Interviewer: Which surface of the target does this antibody cover?

Designer: The target is the copper chaperone CopZ from Gracilimonas, possibly one domain of it. The antibody Fv covers parts of two helices and their adjoining loops, where acidic side chains mingle with hydrophobic ones. All structures and outcomes here come from a prediction model, and real binding may differ.

Interviewer: The target sequence is: MKTLTKTILRSDELNCPSCVNNIESNLNSMEGIEKATVKFNSGKIEVDHNPELVTEDDLLAAVQQSGYSATVSPF

The starting Fv, numbered sequentially along each chain, is: VH: EVQLVESGGGLVQPGGSLRLSCAASGFKKPKRNMDWVRQAPGKGLEWVADVALHNGAKIYNQRFKGRFTLSVDRSKNTLYLQMNSLRAEDTAVYYCARIPYFSRRFIYWGQGTLVTVSS VL: DIQMTQSPSSLSASVGDRVTITCKASQDISKRLAWYQQKPGKAPKLLIYSASKLKTGVPSRFSGSGSGTDFTLTISSLQPEDFATYYCQQGGSSTSTFGQGTKVEIK

Structure prediction before any mutation:
Amino acid sequence: MKTLTKTILRSDELNCPSCVNNIESNLNSMEGIEKATVKFNSGKIEVDHNPELVTEDDLLAAVQQSGYSATVSPF
Amino acid sequence: EVQLVESGGGLVQPGGSLRLSCAASGFKKPKRNMDWVRQAPGKGLEWVADVALHNGAKIYNQRFKGRFTLSVDRSKNTLYLQMNSLRAEDTAVYYCARIPYFSRRFIYWGQGTLVTVSS
Amino acid sequence: DIQMTQSPSSLSASVGDRVTITCKASQDISKRLAWYQQKPGKAPKLLIYSASKLKTGVPSRFSGSGSGTDFTLTISSLQPEDFATYYCQQGGSSTSTFGQGTKVEIK
């Protein structure tokens, strides 16, 4: 059974609905991500993933590839 | 369950060509990478090439420039390594391996296929 | 081009010994380093990723440390099944580079 963890990222740059769709589409297409959800109102990106396949640094890189900067957050 | 099965190894003369296959199963998402890594008898591991499966982008170890070419048959979930102008130093076990899209960690490995380049 | 240098190239140790293997990168790779175990006739197995994180199923006697250019794999109490060759590998760029390997032999 795969070990899943939840990582929360935050970005101040989420200022349009297409930002949400782009980030969710990119993350949810990646091997090792179970589910990624962007909470537009809080700028929060919640990701359930296998940390052996996708690390926190990988998540930051993927968000940056979508055109946004983010940081890892505890909540 | 992720499985990688290499095939196509064998004995070939110097200057010859050989195509290796890696049949892959158990993946669920389009953004993933696959690689070839080789190991000469009694020697260490050497990375050969990488392909990003979702878009076909390829990166090669420059030591093999122009002699080795990757291709992918998405309908068969199979990665190929075309090896041309083979030399004795290409004698090795060739492993297919799978890595995450943004990181180079060789998490899944096949059992390898032996290529022997000898007269 | 990032080069990885392992030390030692081989070592002999007894069951129960603490074994330490080092790996140096030619430039800063942060924590983007992995360790693999390979037994004769078998494919390598991932032991440690991100310098210090244990892959699921790897015994806790294995640990990794380091950041930047200097990295260490430690086996706290060597077991007979730990006879193998160990490789470090940088994963920080578009290419991959392995160390030359460290063969661990049981006395």
């Amino acid at each position: 059974m795969k070990t899943l963890t939840k990582t929360i990222l935050r970005s101040d740059e989420l200022n349009c609905p297409s930002c949400v769709n782009n980030i969710e589409s990119n993350l949810n297409s990646m091997e090792g991500i179970e589910k990624a959800t962007v909470k537009f109102n809080s700028g929060k990106i919640e990701v359930d993933h296998n940390p052996e396949l996708v690390t926190e640094d990988d998540l930051l890189a993927a968000v940056q590839q979508s055109g946004y900067s983010a940081t890892v957050s505890p909540f | 369950e992720v499985q990688l099965v290499e095939s196509g190894g064998g004995l070939v003369q110097p200057g010859g060509s050989l195509r290796l296959s890696c049949a892959a199963s158990g993946f669920k998402k389009p953004k993933r990478n696959m690689d070839w890594v080789r190991q000469a008898p009694g020697k260490g591991l050497e990375w050969v090439a990488d392909v990003a499966l979702h878009n076909g982008a390829k990166i090669y170890n420059q030591r093999f420039k122009g002699r080795f070419t990757l291709s992918v048959d998405r309908s068969k979930n199979t990665l190929y390594l075309q090896m041309n102008s083979l030399r004795a130093e290409d004698t090795a076990v060739y492993y297919c391996a799978r890595i995450p899209y943004f990181s180079r960690r060789f998490i899944y490995w096949g059992q390898g296929t032996l290529v022997t380049v000898s007269s | 081009d990032i080069q990885m240098t392992q030390s030692p190239s081989s070592l002999s140790a007894s069951v129960g010994d603490r074994v330490t293997i080092t790996c140096k990168a030619s430039q800063d790779i942060s924590k983007r380093l992995a360790w693999y175990q390979q037994k004769p006739g078998k494919a390598p197995k991932l032991l440690i990723y991100s310098a210090s994180k244990l892959k699921t199923g790897v015994p806790s006697r294995f640990s990794g440390s380091g950041s930047g250019t200097d990295f260490t794999l430690t086996i706290s109490s060597l077991q007979p099944e730990d006879f193998a060759t160990y490789y470090c590998q940088q994963g920080g760029s578009s290419t991959s580079t392995f160390g030359q390997g460290t063969k661990v032999e049981i006395k």

That is our first template, meaning the best design so far. What happens with heavy-chain p.Pro100Asn + p.Tyr101Phe + p.Arg105Asn?

Designer: In CDR-H3, Pro100 rests on target Leu53 and Tyr101 grazes target Gln65. Arg105 forms a salt bridge with target Asp58 and hydrogen-bonds to the target backbone at Glu52 and Leu53. The mutant shows a large predicted loss and cannot be placed reliably. Asparagine lacks arginine's charge and reach, a plausible cause, though losing proline may also loosen the loop.

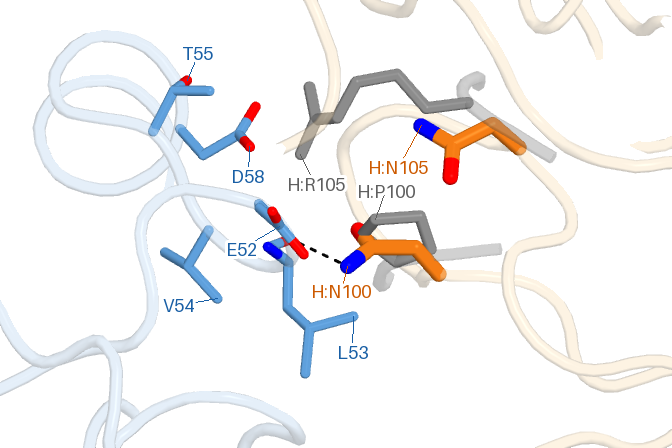
Heavy-chain p.Arg105Asn + p.Pro100Asn near target Glu52, Leu53 and Asp58, with old side chains gray, new ones orange and target residues blue. Throughout, dashed lines are the polar contacts of just the one model drawn; the discussion ignores those that don't recur across predictions.

Interviewer: What about heavy-chain p.Lys28Glu + p.Ile107Val + light-chain p.Tyr49Asn?

Designer: Lys28 in CDR-H1 brushes target Glu31, Ile107 in CDR-H3 contacts target Leu53, and framework Tyr49 lies against target Pro51, Glu52 and Thr55. Again the predicted loss is large, with no dependable arrangement. Two side chains shrink and an acid arrives near an acid; any of these could contribute.

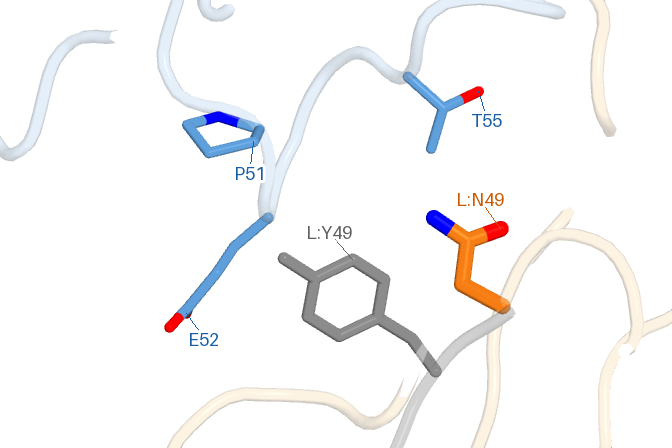
Light-chain p.Tyr49Asn beside target Pro51, Glu52 and Thr55.

Interviewer: And heavy-chain p.Arg32Phe + p.Tyr101Val + light-chain p.Tyr49Phe?

Designer: Arg32 in CDR-H1 leans on target Glu31, while both tyrosines sit as just described. This brings a predicted gain and becomes the template. Phe32 and Phe49 keep their predecessors' partners, Val101 has no lasting contact, and heavy-chain Lys28 nears the like charge of target Lys2. Those contacts don't explain the gain, and no single replacement can claim it.

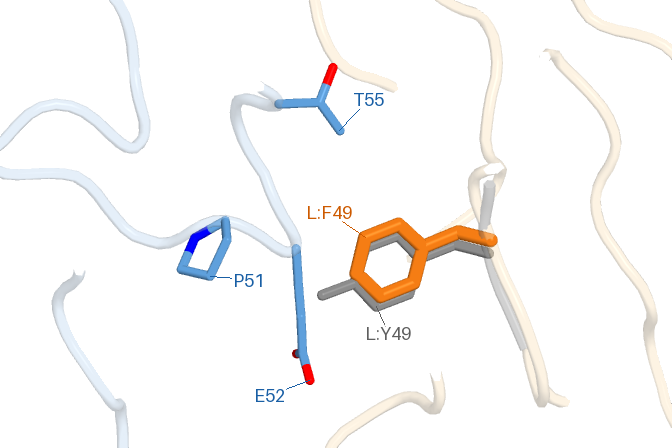
Light-chain p.Tyr49Phe with target Pro51, Glu52 and Thr55.

Interviewer: How does heavy-chain p.Tyr108Met + light-chain p.Phe49Tyr + p.Ser50Leu fare?

Designer: Tyr108 in CDR-H3 touches target Leu53, Phe49 covers target Pro51, Glu52 and Thr55, and Ser50 in CDR-L2 skims that threonine. A predicted loss follows. Met108 leaves the target and Tyr49 misses Pro51. Leu50 settles on Thr55 and heavy-chain Arg98 reaches Leu53, but apparently these don't make up for the lost ring contacts.

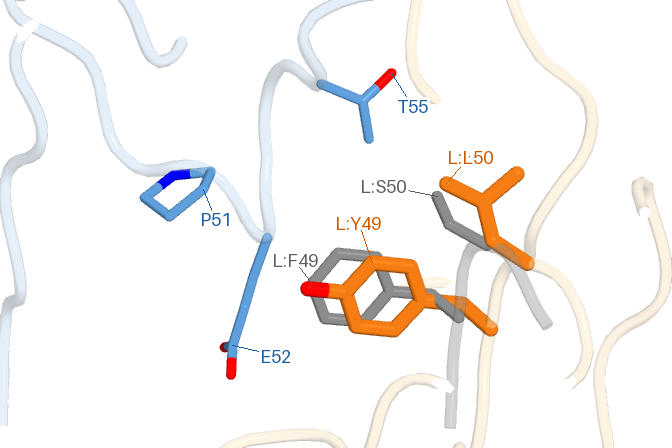
Light-chain p.Phe49Tyr + p.Ser50Leu near target Pro51, Glu52 and Thr55.

Interviewer: What of heavy-chain p.Phe27His + p.Phe32Tyr + p.Ser103Thr?

Designer: Both CDR-H1 phenylalanines contact target Glu31, and Ser103 in CDR-H3 hydrogen-bonds to target Asp58. The result is a predicted loss. Tyr32 and Thr103 preserve those interactions, whereas His27 only grazes Glu31. The smaller, more polar ring is therefore a suspect, though it isn't isolated.

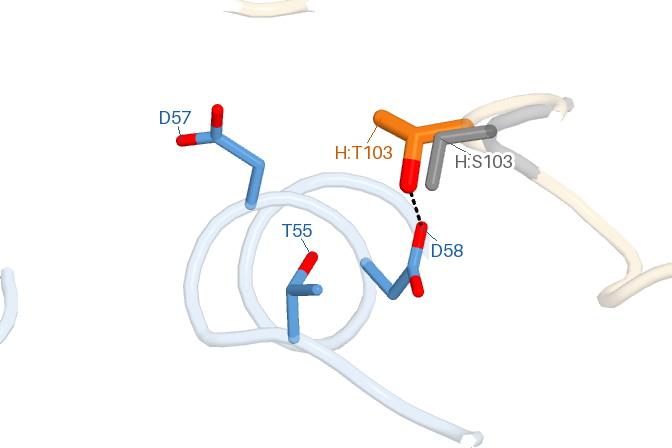
Heavy-chain p.Ser103Thr beside target Thr55, Asp57 and Asp58.

Interviewer: Take heavy-chain p.Lys28Asn + p.Lys29Ile + p.Phe102Ile.

Designer: Both lysines hydrogen-bond through their backbones to target Glu31. Lys29 also bonds to the target backbone at Asn28 and Ile33 and lies along Ser29 to Glu31. Phe102 in CDR-H3 nestles among target Met30, Asp58, Ala61, Ala62 and Gln65. The model gives a large predicted loss and no trustworthy placement, perhaps because two well-connected side chains disappear together.

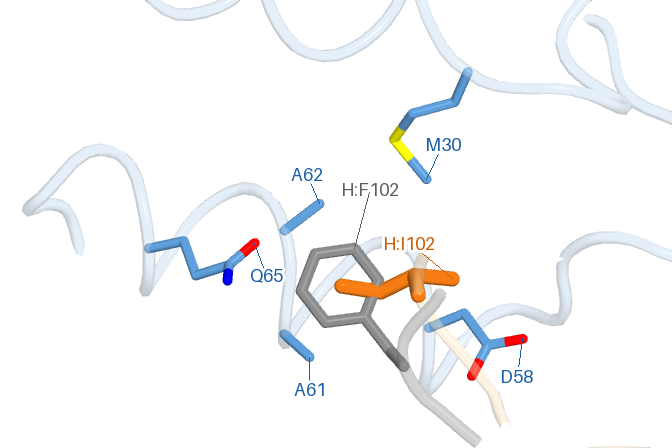
Heavy-chain p.Phe102Ile among target Met30, Asp58, Ala61, Ala62 and Gln65.

Interviewer: What does heavy-chain p.Ser103Tyr do alone?

Designer: Ser103 bonds to target Asp58 through both side chain and backbone. Replacing it yields a predicted gain, and this is the new template. Tyr103 keeps the backbone bond and spreads over target Asp57, Asp58 and Ala61. Covering that helix face with a ring seems worth more than the small hydroxyl's hydrogen bond.

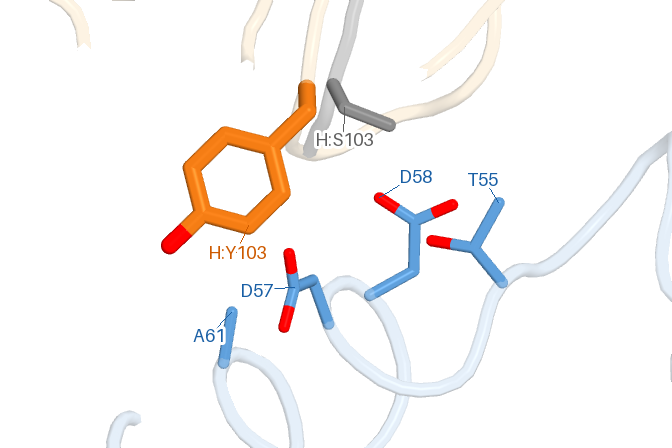
Heavy-chain p.Ser103Tyr with target Thr55, Asp57, Asp58 and Ala61.

Interviewer: And heavy-chain p.Ile99Thr?

Designer: Ile99 in CDR-H3 has no persistent target contact. The prediction is essentially unchanged, so the template stays. Thr99 is equally uninvolved, which may explain the tolerance, although heavy-chain Phe27 slips off target Glu31.

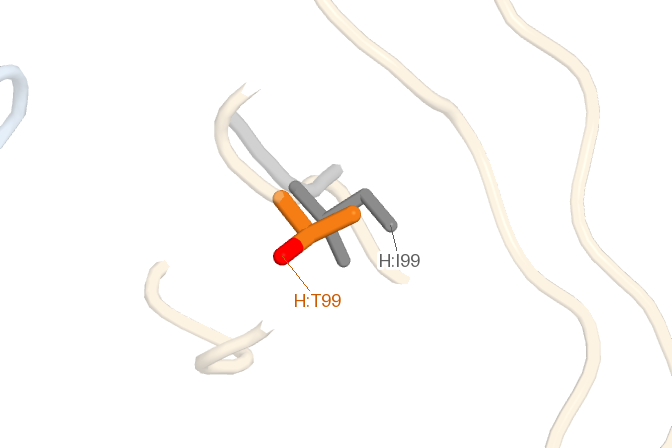
Heavy-chain p.Ile99Thr, with no target residue close enough to draw.

Interviewer: How about heavy-chain p.Phe102Ser + p.Tyr103Asn + light-chain p.Lys55Phe?

Designer: The two rings cover target Met30 and the helix from Asp57 to Gln65, while Lys55 in CDR-L2 brushes target Glu52. They give way to a large predicted loss. Ser102 loses touch with the target, Asn103 holds only Asp58, and several CDR-H1 contacts with target Glu31 vanish. Phe55 now meets Glu52 and heavy-chain Arg98 pairs with Glu31, but that probably cannot replace so much aromatic packing.

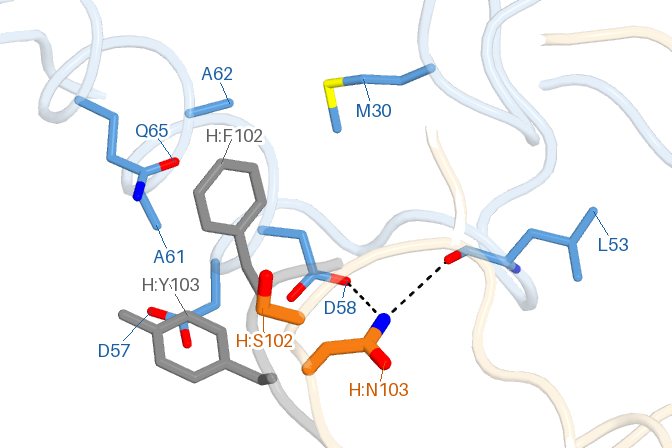
Heavy-chain p.Phe102Ser + p.Tyr103Asn near target Met30, Asp57, Asp58, Ala61, Ala62 and Gln65.

Interviewer: What happens with heavy-chain p.Pro30His + p.Arg105Tyr + light-chain p.Phe49His?

Designer: Pro30 in CDR-H1 touches target Ser29, Arg105 binds target Asp58 and the Leu53 backbone, and Phe49 meets target Glu52 and Thr55. The predicted loss is large, and the complex stays uncertain. Tyrosine cannot supply arginine's salt bridge, but the histidines may share the blame.

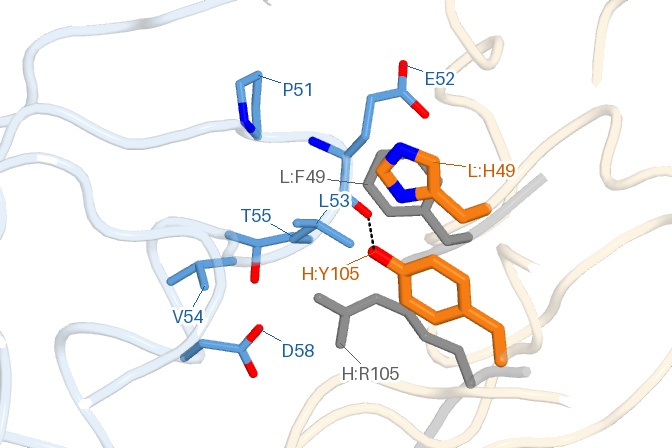
Heavy-chain p.Arg105Tyr + light-chain p.Phe49His near target Glu52, Leu53, Thr55 and Asp58.

Interviewer: What about light-chain p.Phe49Met by itself?

Designer: Phe49 sits against target Glu52 and Thr55. This one replacement causes a large predicted loss, leaving no reliable binding geometry. Methionine is hydrophobic too, so the ring's flat, rigid shape may be what suits this loop.

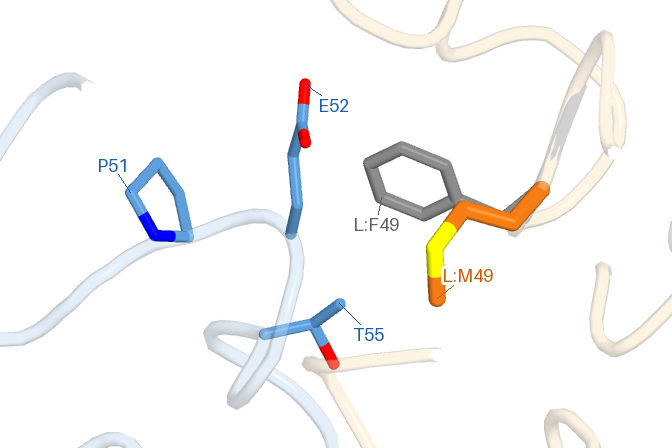
Light-chain p.Phe49Met, overlaid on the template's pose, beside target Pro51, Glu52 and Thr55.

Interviewer: And light-chain p.Ser96Leu?

Designer: Ser96 in CDR-L3 makes no regular contact with the target. The mutant suffers a large predicted loss. Leu96 makes none either, so contacts offer no explanation. This region usually lies near the heavy chain, where extra bulk might disturb CDR-H3.

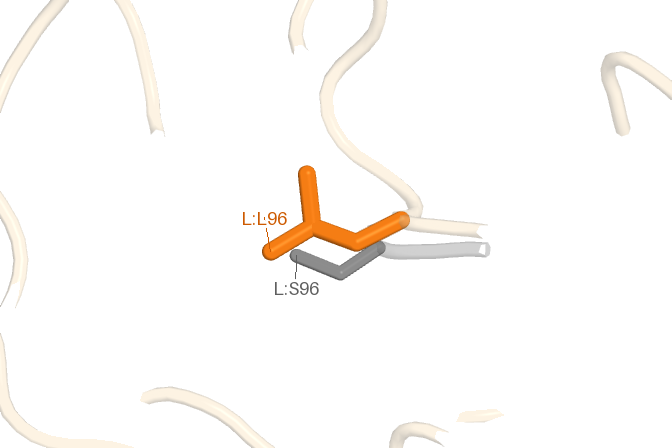
Light-chain p.Ser96Leu, with no target residue near enough to show.

Interviewer: Consider heavy-chain p.Lys31Asn + p.Arg98Gln + light-chain p.Phe49Met.

Designer: Lys31 in CDR-H1 hydrogen-bonds to target Asn26 and pairs backbones with target Ser29 and Glu31. Arg98 in CDR-H3 touches that glutamate, and Phe49 sits as before. Together they give a predicted loss. Asn31 keeps the backbone pairing and adds a bond to Ser29 but loses Asn26, probably for lack of reach. Gln98 merely skims target Leu53, and Met49 retains only target Glu52. Why this is milder than Met49 alone is unclear.

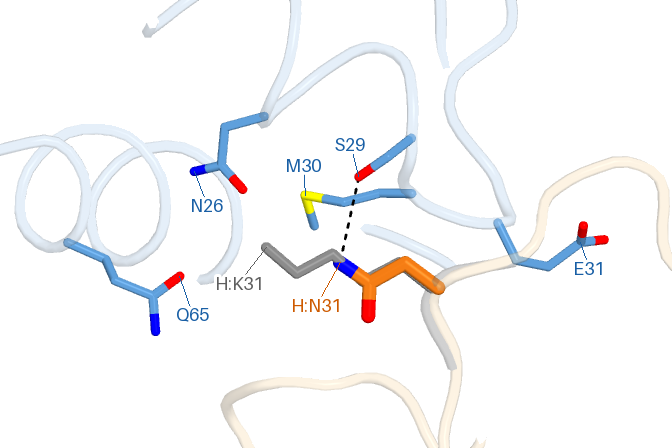
Heavy-chain p.Lys31Asn with target Asn26, Ser29, Met30, Glu31 and Gln65.

Interviewer: What does heavy-chain p.Phe102Leu do?

Designer: Phe102 spans target Met30, Asp58, Ala61, Ala62 and Gln65. Leucine produces a predicted loss. It keeps Asp58 and the alanines but misses Met30 and Gln65, suggesting that this patch needs a broad side chain as well as a hydrophobic one.

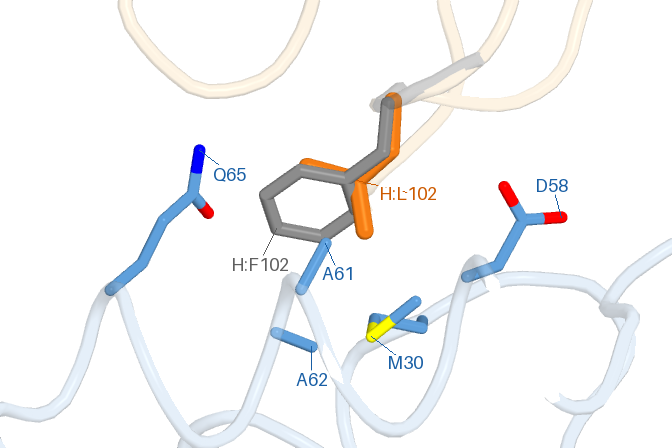
Heavy-chain p.Phe102Leu amid target Met30, Asp58, Ala61, Ala62 and Gln65.

Interviewer: How does heavy-chain p.Tyr108Phe + light-chain p.Phe49Pro + p.Leu54Ile turn out?

Designer: Tyr108 contacts target Leu53, Phe49 contacts target Glu52 and Thr55, and Leu54 in CDR-L2 grazes Glu52. A large predicted loss results, without a credible docking arrangement. Proline is my main suspect, since it removes the aromatic ring and may distort the framework strand, but it doesn't act alone here.

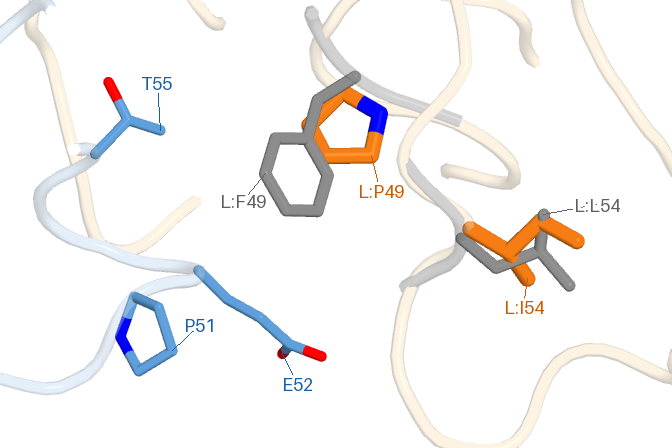
Light-chain p.Phe49Pro + p.Leu54Ile, overlaid on the template's pose, near target Pro51, Glu52 and Thr55.

Interviewer: And heavy-chain p.Pro30Ala + p.Ile99Thr + p.Val101Tyr?

Designer: Pro30 rests on target Ser29, while Ile99 and Val101 have no consistent partner. The combination earns a predicted gain and becomes the template. Ala30 just skims Ser29, Thr99 stays clear, the restored Tyr101 brushes target Gln65, and heavy-chain Arg98 leaves target Glu31. These contacts don't account for the gain; a subtle change in loop shape might.

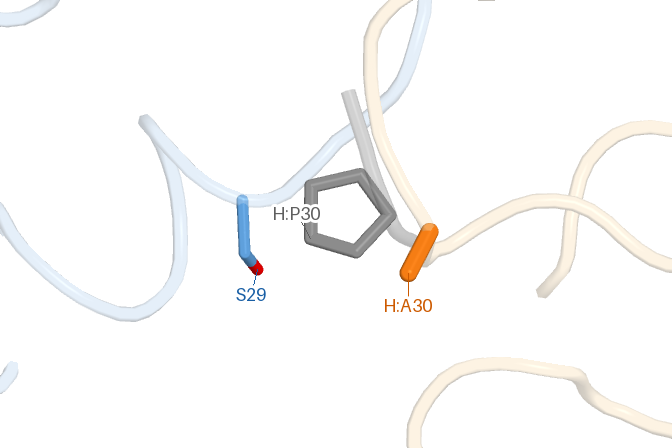
Heavy-chain p.Pro30Ala beside target Ser29.

Interviewer: What about heavy-chain p.Phe27Leu + p.Tyr101Ile + light-chain p.Thr56Val?

Designer: Phe27 lies on target Glu31, Tyr101 grazes target Gln65, and Thr56 in CDR-L2 bonds to target Glu52 through backbone and side chain. This comes out as a predicted loss. Leu27 disengages, Ile101 brushes target Met30, and Val56, lacking a hydroxyl, keeps only the backbone bond plus some packing. Heavy-chain Arg98 gains a salt bridge to Glu31, but heavy-chain Lys28, Lys31 and Tyr103 lose hydrogen bonds, so the cost may be spread widely.

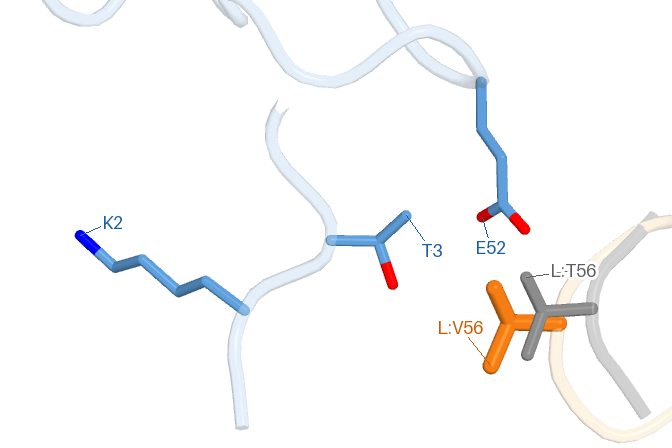
Light-chain p.Thr56Val with target Lys2, Thr3 and Glu52.

Interviewer: What happens with heavy-chain p.Lys29Ile alone?

Designer: Lys29 runs along target Ser29 to Glu31 and bonds to the target backbone at Asn28 and Ile33. Isoleucine brings a large predicted loss. It makes no stable contact, and heavy-chain Phe27, Lys28 and Lys31 lose interactions too, although heavy-chain Arg98 and Tyr101 find new ones around Glu31. Lysine's long chain and amine probably anchor CDR-H1 to exposed backbone carbonyls, which isoleucine cannot do.

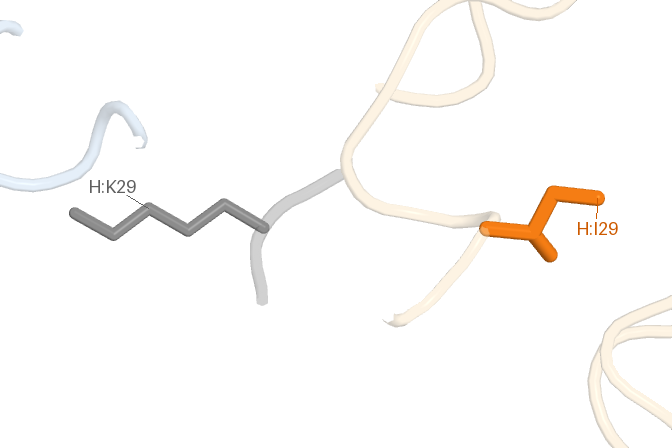
Heavy-chain p.Lys29Ile, with the two designs superimposed and no target residue close enough to draw.

Interviewer: Which design is best overall?

Designer: The one carrying heavy-chain p.Pro30Ala + p.Arg32Phe + p.Ile99Thr + p.Ser103Tyr + light-chain p.Tyr49Phe, with heavy-chain Tyr101 back as it began. It shows a large predicted gain over the start, and its modelled interface is confident.

Its sequence is: VH: EVQLVESGGGLVQPGGSLRLSCAASGFKKAKFNMDWVRQAPGKGLEWVADVALHNGAKIYNQRFKGRFTLSVDRSKNTLYLQMNSLRAEDTAVYYCARTPYFYRRFIYWGQGTLVTVSS VL: DIQMTQSPSSLSASVGDRVTITCKASQDISKRLAWYQQKPGKAPKLLIFSASKLKTGVPSRFSGSGSGTDFTLTISSLQPEDFATYYCQQGGSSTSTFGQGTKVEIK

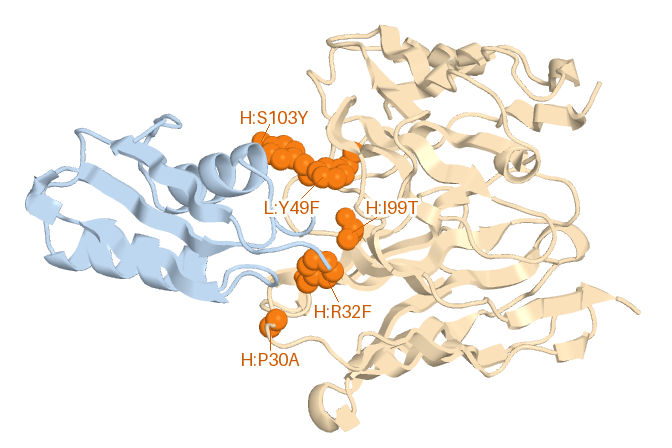
The whole final complex, with the target pale blue, the binder pale orange and side chains that differ from the start as orange spheres.

Interviewer: So what does this target want from a binder?

Designer: At the target's Asn26 to Ile33 stretch, the predictions favor long hydrogen-bond donors, above all heavy-chain Lys29, supported by Lys31, with rings at heavy-chain 27 and 32 against target Glu31. On the helix from target Asp57 to Gln65, they favor broad aromatics, heavy-chain Phe102 and Tyr103. Heavy-chain Arg105 and light-chain Arg32 supply positive charge to target Asp58 and Asp57, respectively.

Along the target's Glu52 to Thr55 loop, they favor an aromatic ring at light-chain 49, a hydroxyl at light-chain 56, and hydrophobic cover of target Leu53 by heavy-chain Ile107 and Tyr108. Single replacements support heavy-chain 29, 102 and 103 and light-chain 49 most directly; the rest relies on modelled contacts and combined changes. The predictions argue against shrinking the interface rings, removing the anchoring lysine or arginine at heavy-chain 29 or 105, and adding bulk at light-chain 96, even though it sits away from the target.